Interviewer: The target is a short chain dehydrogenase-like domain-containing protein from Erythrobacter: MTLAQYHVSDLPEGPLQASAVFFAGHLDAVREAMGKGDLVIVLPPAGPDHTDWRQSLARDLARDAAPTRVNVIGAGDETQCRALIGYLAGAKGVTGHYAQTHD

The starting nanobody, numbered sequentially, is: DVQLVESGGGLVQAGGSLRVSCAASGRTSSIYFMGWFRQAPGKEREFVAAIAWSVNLMYYADSVKGRFTISRDSAKNTVYLQMNSLKPEDTAVYYCAARVTNFIRDVDEPSSYNYWGQGTQVTVSS

Structure prediction before any mutation:
């Protein structure tokens, strides 16, 4: 059992700039991926000033995708991120969440 | 668009170590995943290890966990596979692979990868 992953490699450090880049560059591809089944979006790690836009993203995508699950991870610590992706693969009903793993 | 060149293969005694490298060139900014696969004579190409380029996540086949380490040098667009505690069953041609899209379902499937190197032979003698 696998959970599909959508990875984002680079985003600007400022939250306004990062959200603008995400929506301009990735939203269409993410929506296409959601049409193929449950998804986790893997973002670079970010400070707490990014939490608002990342949480809103997860919630809005999950509403758009229902009943398909969509969750968002800020990928800091590799071990924690891998464990969270594994958890999400089996967690029916878990959708619309953002979690940041820490180094 | 992307060219992959493996190097570092050779003959090594069981229990020994070897590091293979894969240098990427061309449109390397589009790479999201890099992987190592291997193929022994008469067998299917099998997954060894992969790394998600953007967030430094590593994946390993059960048969190599604890013995092999994948790593990258983003400045050189190079991925490495450090192979320790080598066994005769590790003998194979090792192929580097790259995926240039940021969506992936099956990291361990050859069909998930867009570009492939020519391979480097690793031979482990008993």
């Amino acid at each position: 059992m696998t959970l599909a992953q959508y990875h984002v490699s680079d985003l600007p450090e400022g939250p306004l700039q990062a959200s603008a880049v995400f929506f301009a560059g990735h939203l269409d591809a993410v929506r296409e991926a959601m049409g193929k089944g449950d998804l986790v979006i893997v973002l670079p790690p970010a400070g707490p000033d990014h939490t608002d836009w990342r949480q809103s993203l997860a919630r809005d995508l999950a509403r758009d995708a229902a009943p398909t699950r969509v969750n968002v991870i800020g990928a800091g610590d590799e071990t924690q991120c891998r464990a969270l992706i594994g958890y999400l693969a089996g967690a029916k009903g878990v959708t619309g969440h953002y979690a940041q793993t820490h180094d | 668009d992307v060219q992959l060149v493996e190097s570092g293969g050779g003959l090594v005694q069981a229990g020994g170590s070897l590091r293979v490298s894969c240098a990427a060139s061309g449109r390397t900014s589009s790479i999201y995943f890099m992987g190592w696969f291997r193929q022994a004579p008469g067998k299917e190409r099998e997954f060894v290890a992969a790394i998600a380029w953007s967030v430094n996540l590593m994946y390993y086949a059960d048969s190599v966990k604890g013995r092999f380490t994948i790593s990258r040098d983003s400045a050189k667009n190079t991925v490495y596979l450090q192979m320790n505690s080598l066994k005769p069953e590790d003998t194979a041609v090792y192929y580097c692979a790259a995926r240039v899209t940021n969506f992936i379902r099956d990291v361990d499937e050859p069909s998930s990868y867009n570009y492939w190197g020519q391979g480097t032979q690793v031979t482990v003698s008993s």

Designer: All structures and outcomes here come from computational prediction, not measurement.

Interviewer: The first round is L57W. The binder's Leu57, in CDR2, rests against the target's Glu78 and Cys81. Where does the variant stand in predicted binding?

Designer: Behind the starting design, which remains the baseline. No reliable pose emerges; tryptophan may be too bulky beside this target helix.

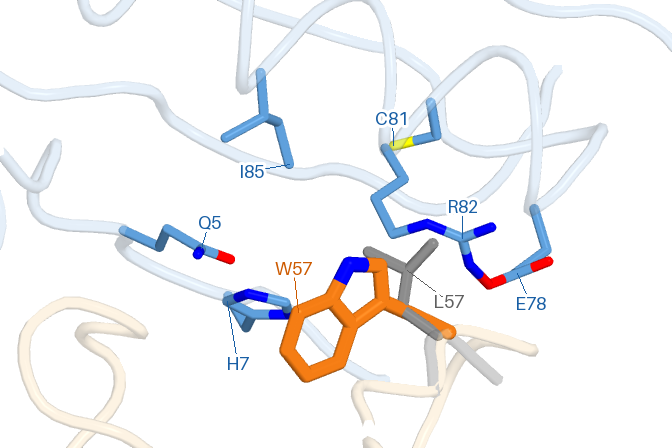
L57W overlaid on the earlier pose near Glu78 and Cys81, with the old side chain gray, the new orange and target residues blue. These views use one predicted model apiece and draw its polar contacts as dashes; the description keeps to bonds found in a majority of the models.

Interviewer: In CDR1, Tyr32 only grazes the target's His7 and Ser9. Which way does predicted affinity move with Y32I?

Designer: Upward, making this the baseline. Ile32 settles against His7, perhaps because a compact hydrophobic group fits that strand better. The binder's Phe103 gains contact with target Lys36, though its Asn102 loses a hydrogen bond to Tyr6.

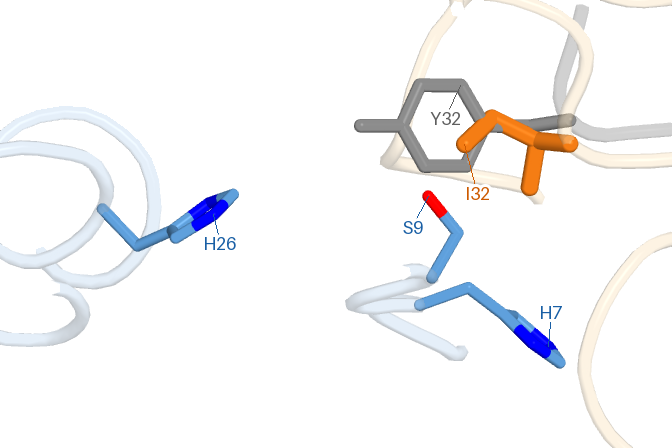
Y32I with the target's His7 and Ser9.

Interviewer: Met58, in CDR2, lies against the target's Glu78. M58Y would impair predicted recognition: true?

Designer: True, so methionine stays. The placement becomes uncertain, and a rigid ring may be hard to accommodate here.

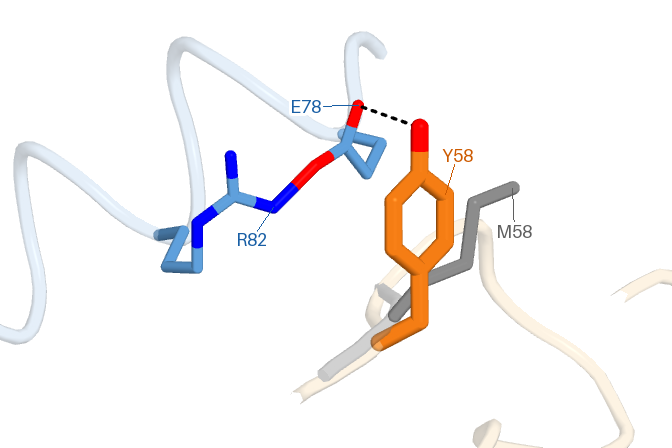
M58Y with the target's Glu78 and Arg82.

Interviewer: Assume S54N/L57Y. In the baseline, Ser54 touches target Ser9 and hydrogen-bonds to its backbone, while Leu57 meets Cys81, Arg82 and Ile85. Is binding predicted to drop?

Designer: Yes, sharply, with no dependable pose, so neither is kept. A second aromatic at 57 again suggests crowding, but Asn54 could also be responsible.

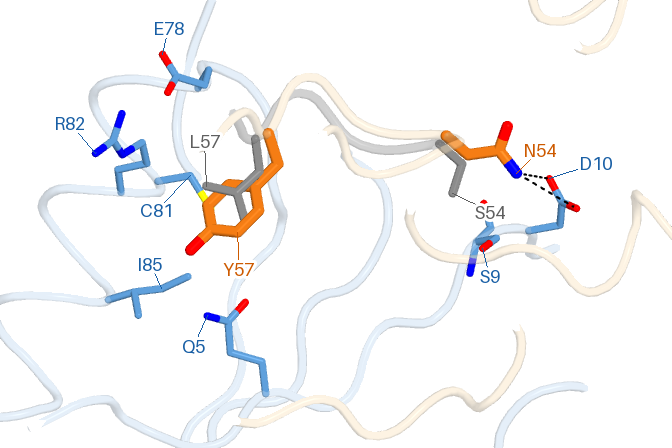
S54N/L57Y with the target's Ser9, Cys81, Arg82 and Ile85.

Interviewer: Phe33, in CDR1, contacts target His7. Arg105, in CDR3, contacts Thr2 and Ala4 and hydrogen-bonds to Thr2's backbone. After F33I/R105G, does predicted binding go down?

Designer: Yes, a long way, and both are discarded. The pose is unresolved. Losing the ring or loosening the loop with glycine could each explain it.

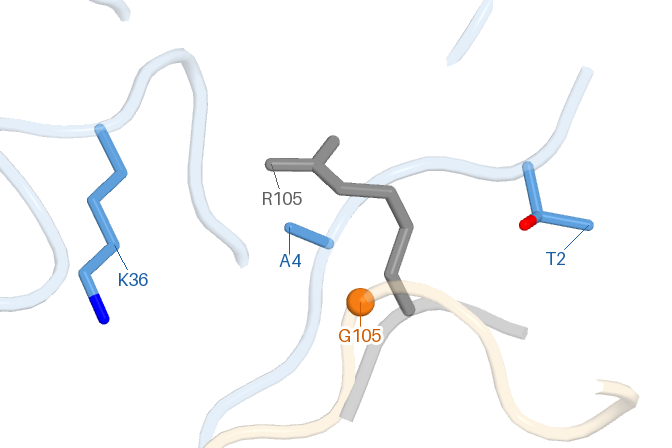
R105G with the target's Thr2 and Ala4.

Interviewer: Phe103, in CDR3, sits against the target's Ala4, Ala33, Lys36 and Leu39. With F103W, would predicted binding suffer?

Designer: No, it improves, and Trp103 joins the baseline. It retains Ala4, Ala33 and Lys36 but loses Leu39. The contacts alone don't explain the gain; the broader ring may cover this largely nonpolar patch better.

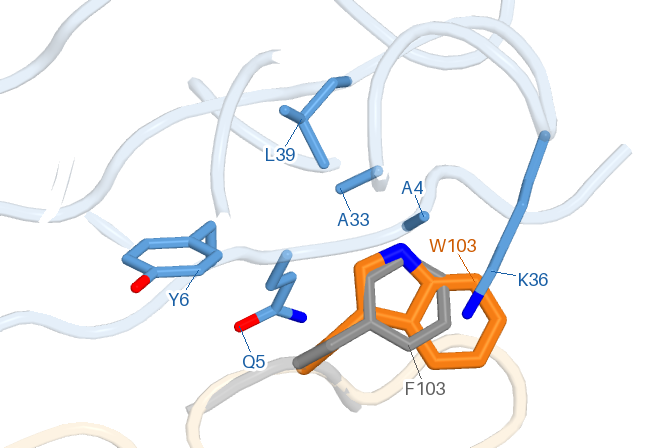
F103W with the target's Ala4, Ala33, Lys36 and Leu39.

Interviewer: Phe33 still leans on target His7. Where does F33Y stand against the baseline?

Designer: Far behind in predicted binding, without a trustworthy pose, so phenylalanine stays. The only addition is a hydroxyl, which may lack room or a hydrogen-bond partner.

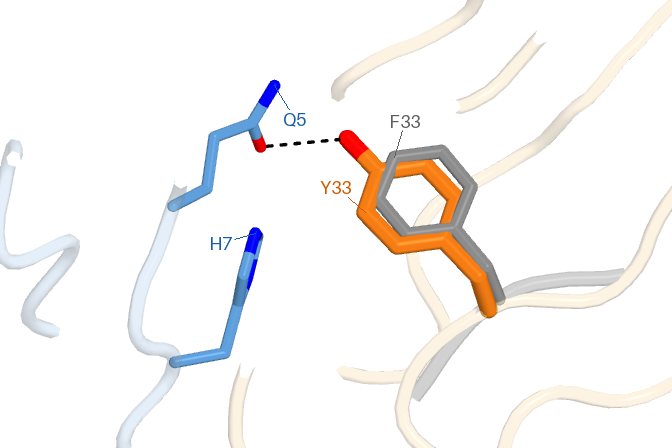
F33Y with the target's Gln5 and His7.

Interviewer: Val107, in CDR3, just brushes target Gln5. Which direction does predicted affinity take with V107P?

Designer: Downward, so it is set aside. Proline still skims Gln5. The binder's Trp103 and Asp106 gain contacts with Tyr6 and Thr2 respectively, but Asn102 loses a hydrogen bond to the target's His7 backbone. Proline may shift the loop.

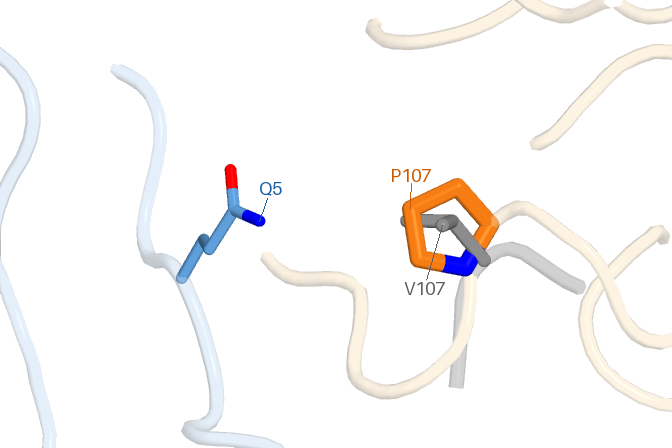
V107P with the target's Gln5.

Interviewer: V107N replaces the same valine at the edge of target Gln5. It would impair predicted recognition: true?

Designer: True, and valine remains. Asn107 makes no stable target contact, and the binder's Arg105 comes away from Ala4. Both substitutions suggest that valine helps shape the loop.

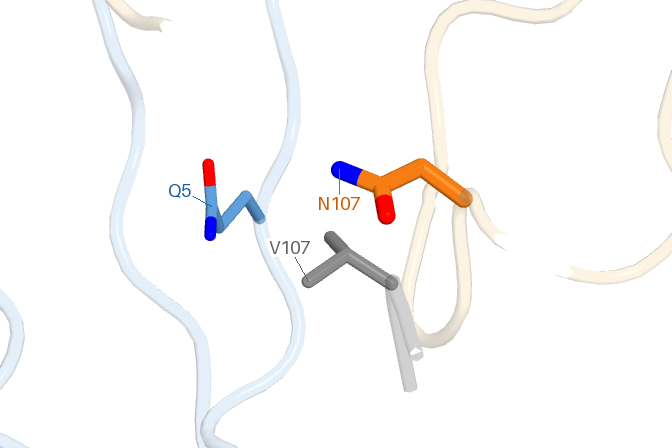
V107N with the target's Gln5.

Interviewer: Trp103 covers the target's Ala4, Ala33 and Lys36. Assume W103D: is binding predicted to drop?

Designer: Yes, steeply, and tryptophan is retained. No convincing pose forms. Despite the nearby lysine, this patch seems to need a broad hydrophobic surface, which a small charged group cannot supply.

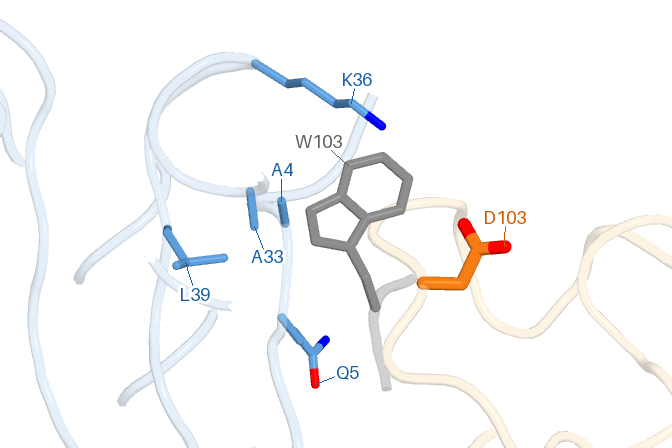
W103D with the target's Ala4, Ala33 and Lys36.

Interviewer: Back to Phe33 and its contact with target His7. After F33E, does predicted binding go down?

Designer: Yes, heavily, with the pose in doubt, so the baseline holds. Alongside the other variants here, that suggests a need for an aromatic ring with no polar group.

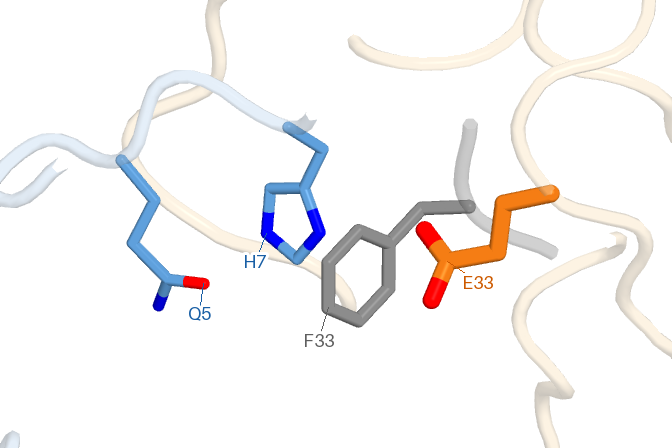
F33E with the target's Gln5 and His7.

Interviewer: Tyr59, in CDR2, hydrogen-bonds to target Gln5 and lies against Arg82. Would predicted binding suffer with Y59T?

Designer: Yes, severely, so tyrosine stays. The complex has no reliable arrangement. Threonine also has a hydroxyl but is probably too short to bridge the target's strand and helix.

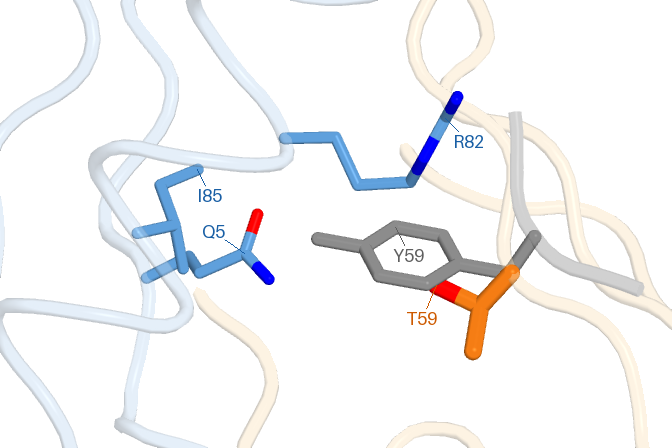
Y59T with the target's Gln5 and Arg82.

Interviewer: Asn102, in CDR3, touches target Tyr6, pairs backbone to backbone with His7, and makes another hydrogen bond to that backbone. Where does N102K stand?

Designer: Far behind the baseline in predicted binding, and it is dropped. The pose is uncertain. Lysine probably cannot reproduce the short amide's bond to the strand.

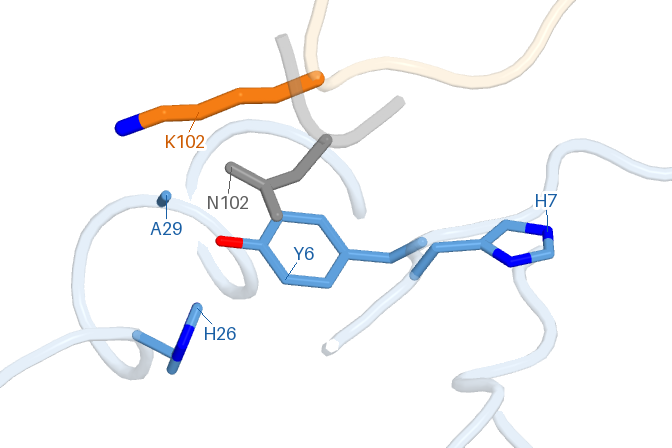
N102K overlaid on the earlier pose near the target's Tyr6 and His7.

Interviewer: Asp106, in CDR3, hydrogen-bonds to target Thr2. Which way does predicted affinity move with D106Y?

Designer: Far downward, with no credible pose, so aspartate remains. A bulky ring likely cannot replace a short hydrogen-bond acceptor there.

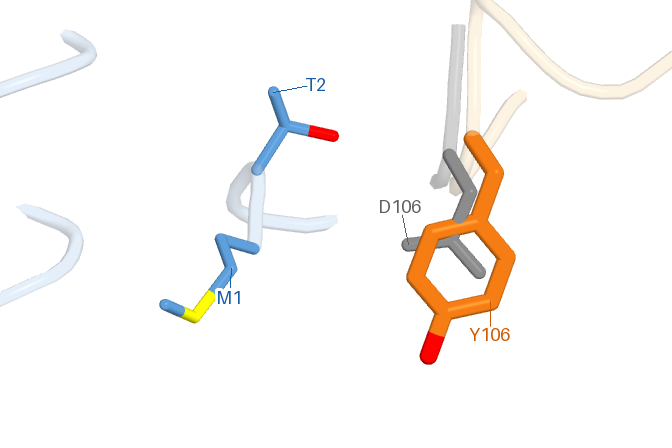
D106Y with the target's Met1 and Thr2.

Interviewer: Arg105 now rests on the target's Thr2 and Ala4. R105P would impair predicted recognition: true?

Designer: Not true; it improves greatly, giving a new baseline. Pro105 only grazes Thr2, Leu3 and Ala4, and the binder's Trp103 loses Ala4. However, Asp106 gains contact with target Met1 and a hydrogen bond to Thr2's backbone, while Phe33 reaches Gln5. Proline may hold the loop in a shape that suits its neighbors.

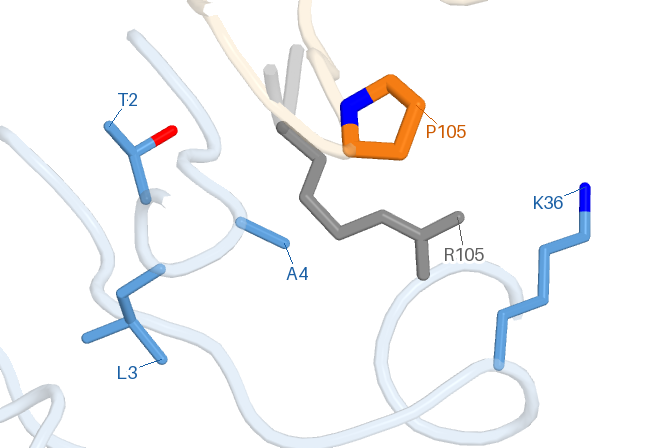
R105P with the target's Thr2, Leu3 and Ala4.

Interviewer: Assume V55M/N102W. Val55, in CDR2, touches target Ala75, and Asn102 has its Tyr6 contact and His7 hydrogen bonds. Is binding predicted to drop?

Designer: Yes, greatly, so neither carries forward. Met55 contacts Ala75 and Glu78. Trp102 meets Tyr6 and His26 and keeps the backbone pairing, but loses the additional His7 bond. The binder's Ser54 and Leu57 also lose Ser9 and Cys81 respectively. Added bulk may displace the loops, though neither substitution can be singled out.

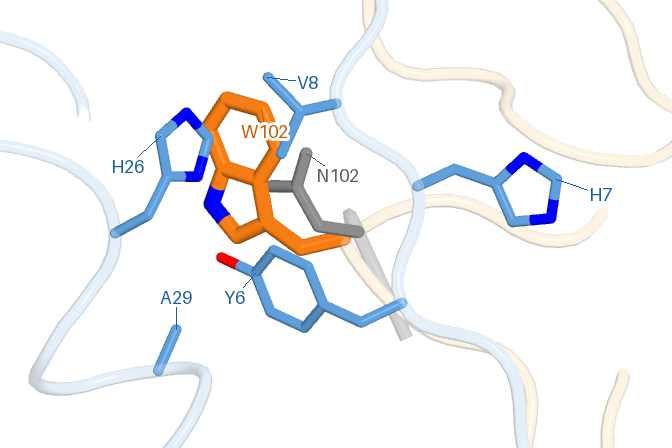
N102W with the target's Tyr6, His7 and His26.

Interviewer: Met58 contacts target Glu78, and Asp108, in CDR3, hardly reaches Met1 and Thr2. After M58A/D108L, does predicted binding go down?

Designer: No, it goes up, and both are kept. Ala58 hydrogen-bonds to Glu78 through its backbone, while Leu108 and Asp106 now nestle against Thr2. Less bulk at 58 or more nonpolar surface at 108 could help, but their contributions cannot be separated.

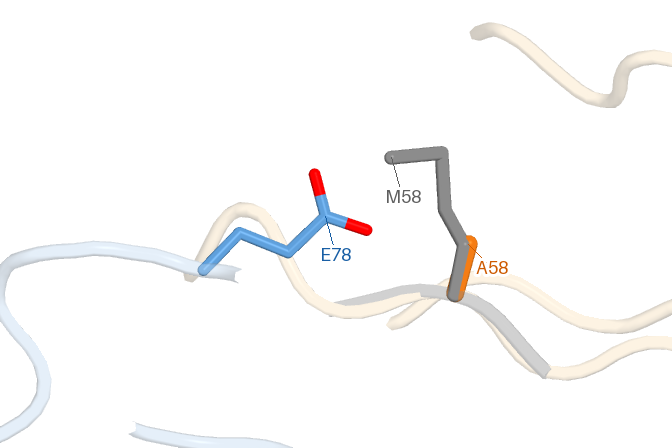
M58A with the target's Glu78.

Interviewer: Which design is best overall?

Designer: The one carrying Y32I/M58A/F103W/R105P/D108L, with a confidently modelled interface and far better predicted binding than the start: DVQLVESGGGLVQAGGSLRVSCAASGRTSSIIFMGWFRQAPGKEREFVAAIAWSVNLAYYADSVKGRFTISRDSAKNTVYLQMNSLKPEDTAVYYCAARVTNWIPDVLEPSSYNYWGQGTQVTVSS

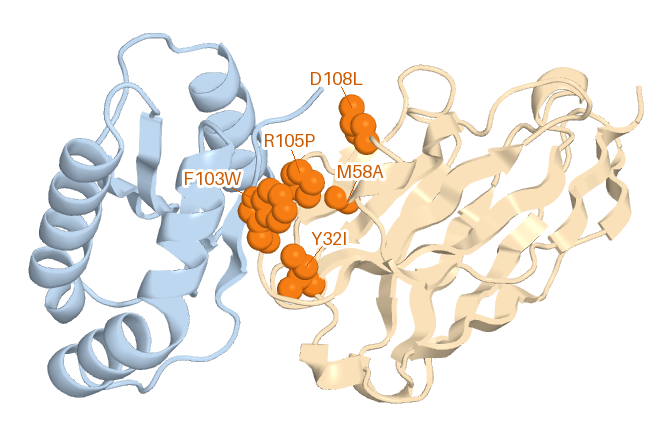
The final complex, with the target pale blue, the binder pale orange and side chains that differ from the start as orange spheres.

Interviewer: What does this target want from a binder?

Designer: The predictions favor a CDR3 that follows the target's N-terminal segment. Asn102 and Ile104 pair with the backbone at His7 and Gln5, and Asp106 hydrogen-bonds to Thr2. They favor a large aromatic at 103 against target Ala33 and Lys36, proline at 105 and valine at 107.

In CDR1, they favor isoleucine at 32 and phenylalanine at 33 against target His7. In CDR2, they favor leucine at 57 on the target's helix and tyrosine at 59 spanning Gln5 and Arg82. Ala58 and Leu108 are supported only as a pair.

They disfavor aromatic bulk at binder positions 57, 58 and 106, long side chains at 102, polar groups at 33, a small acidic residue at 103, and a shortened side chain at 59.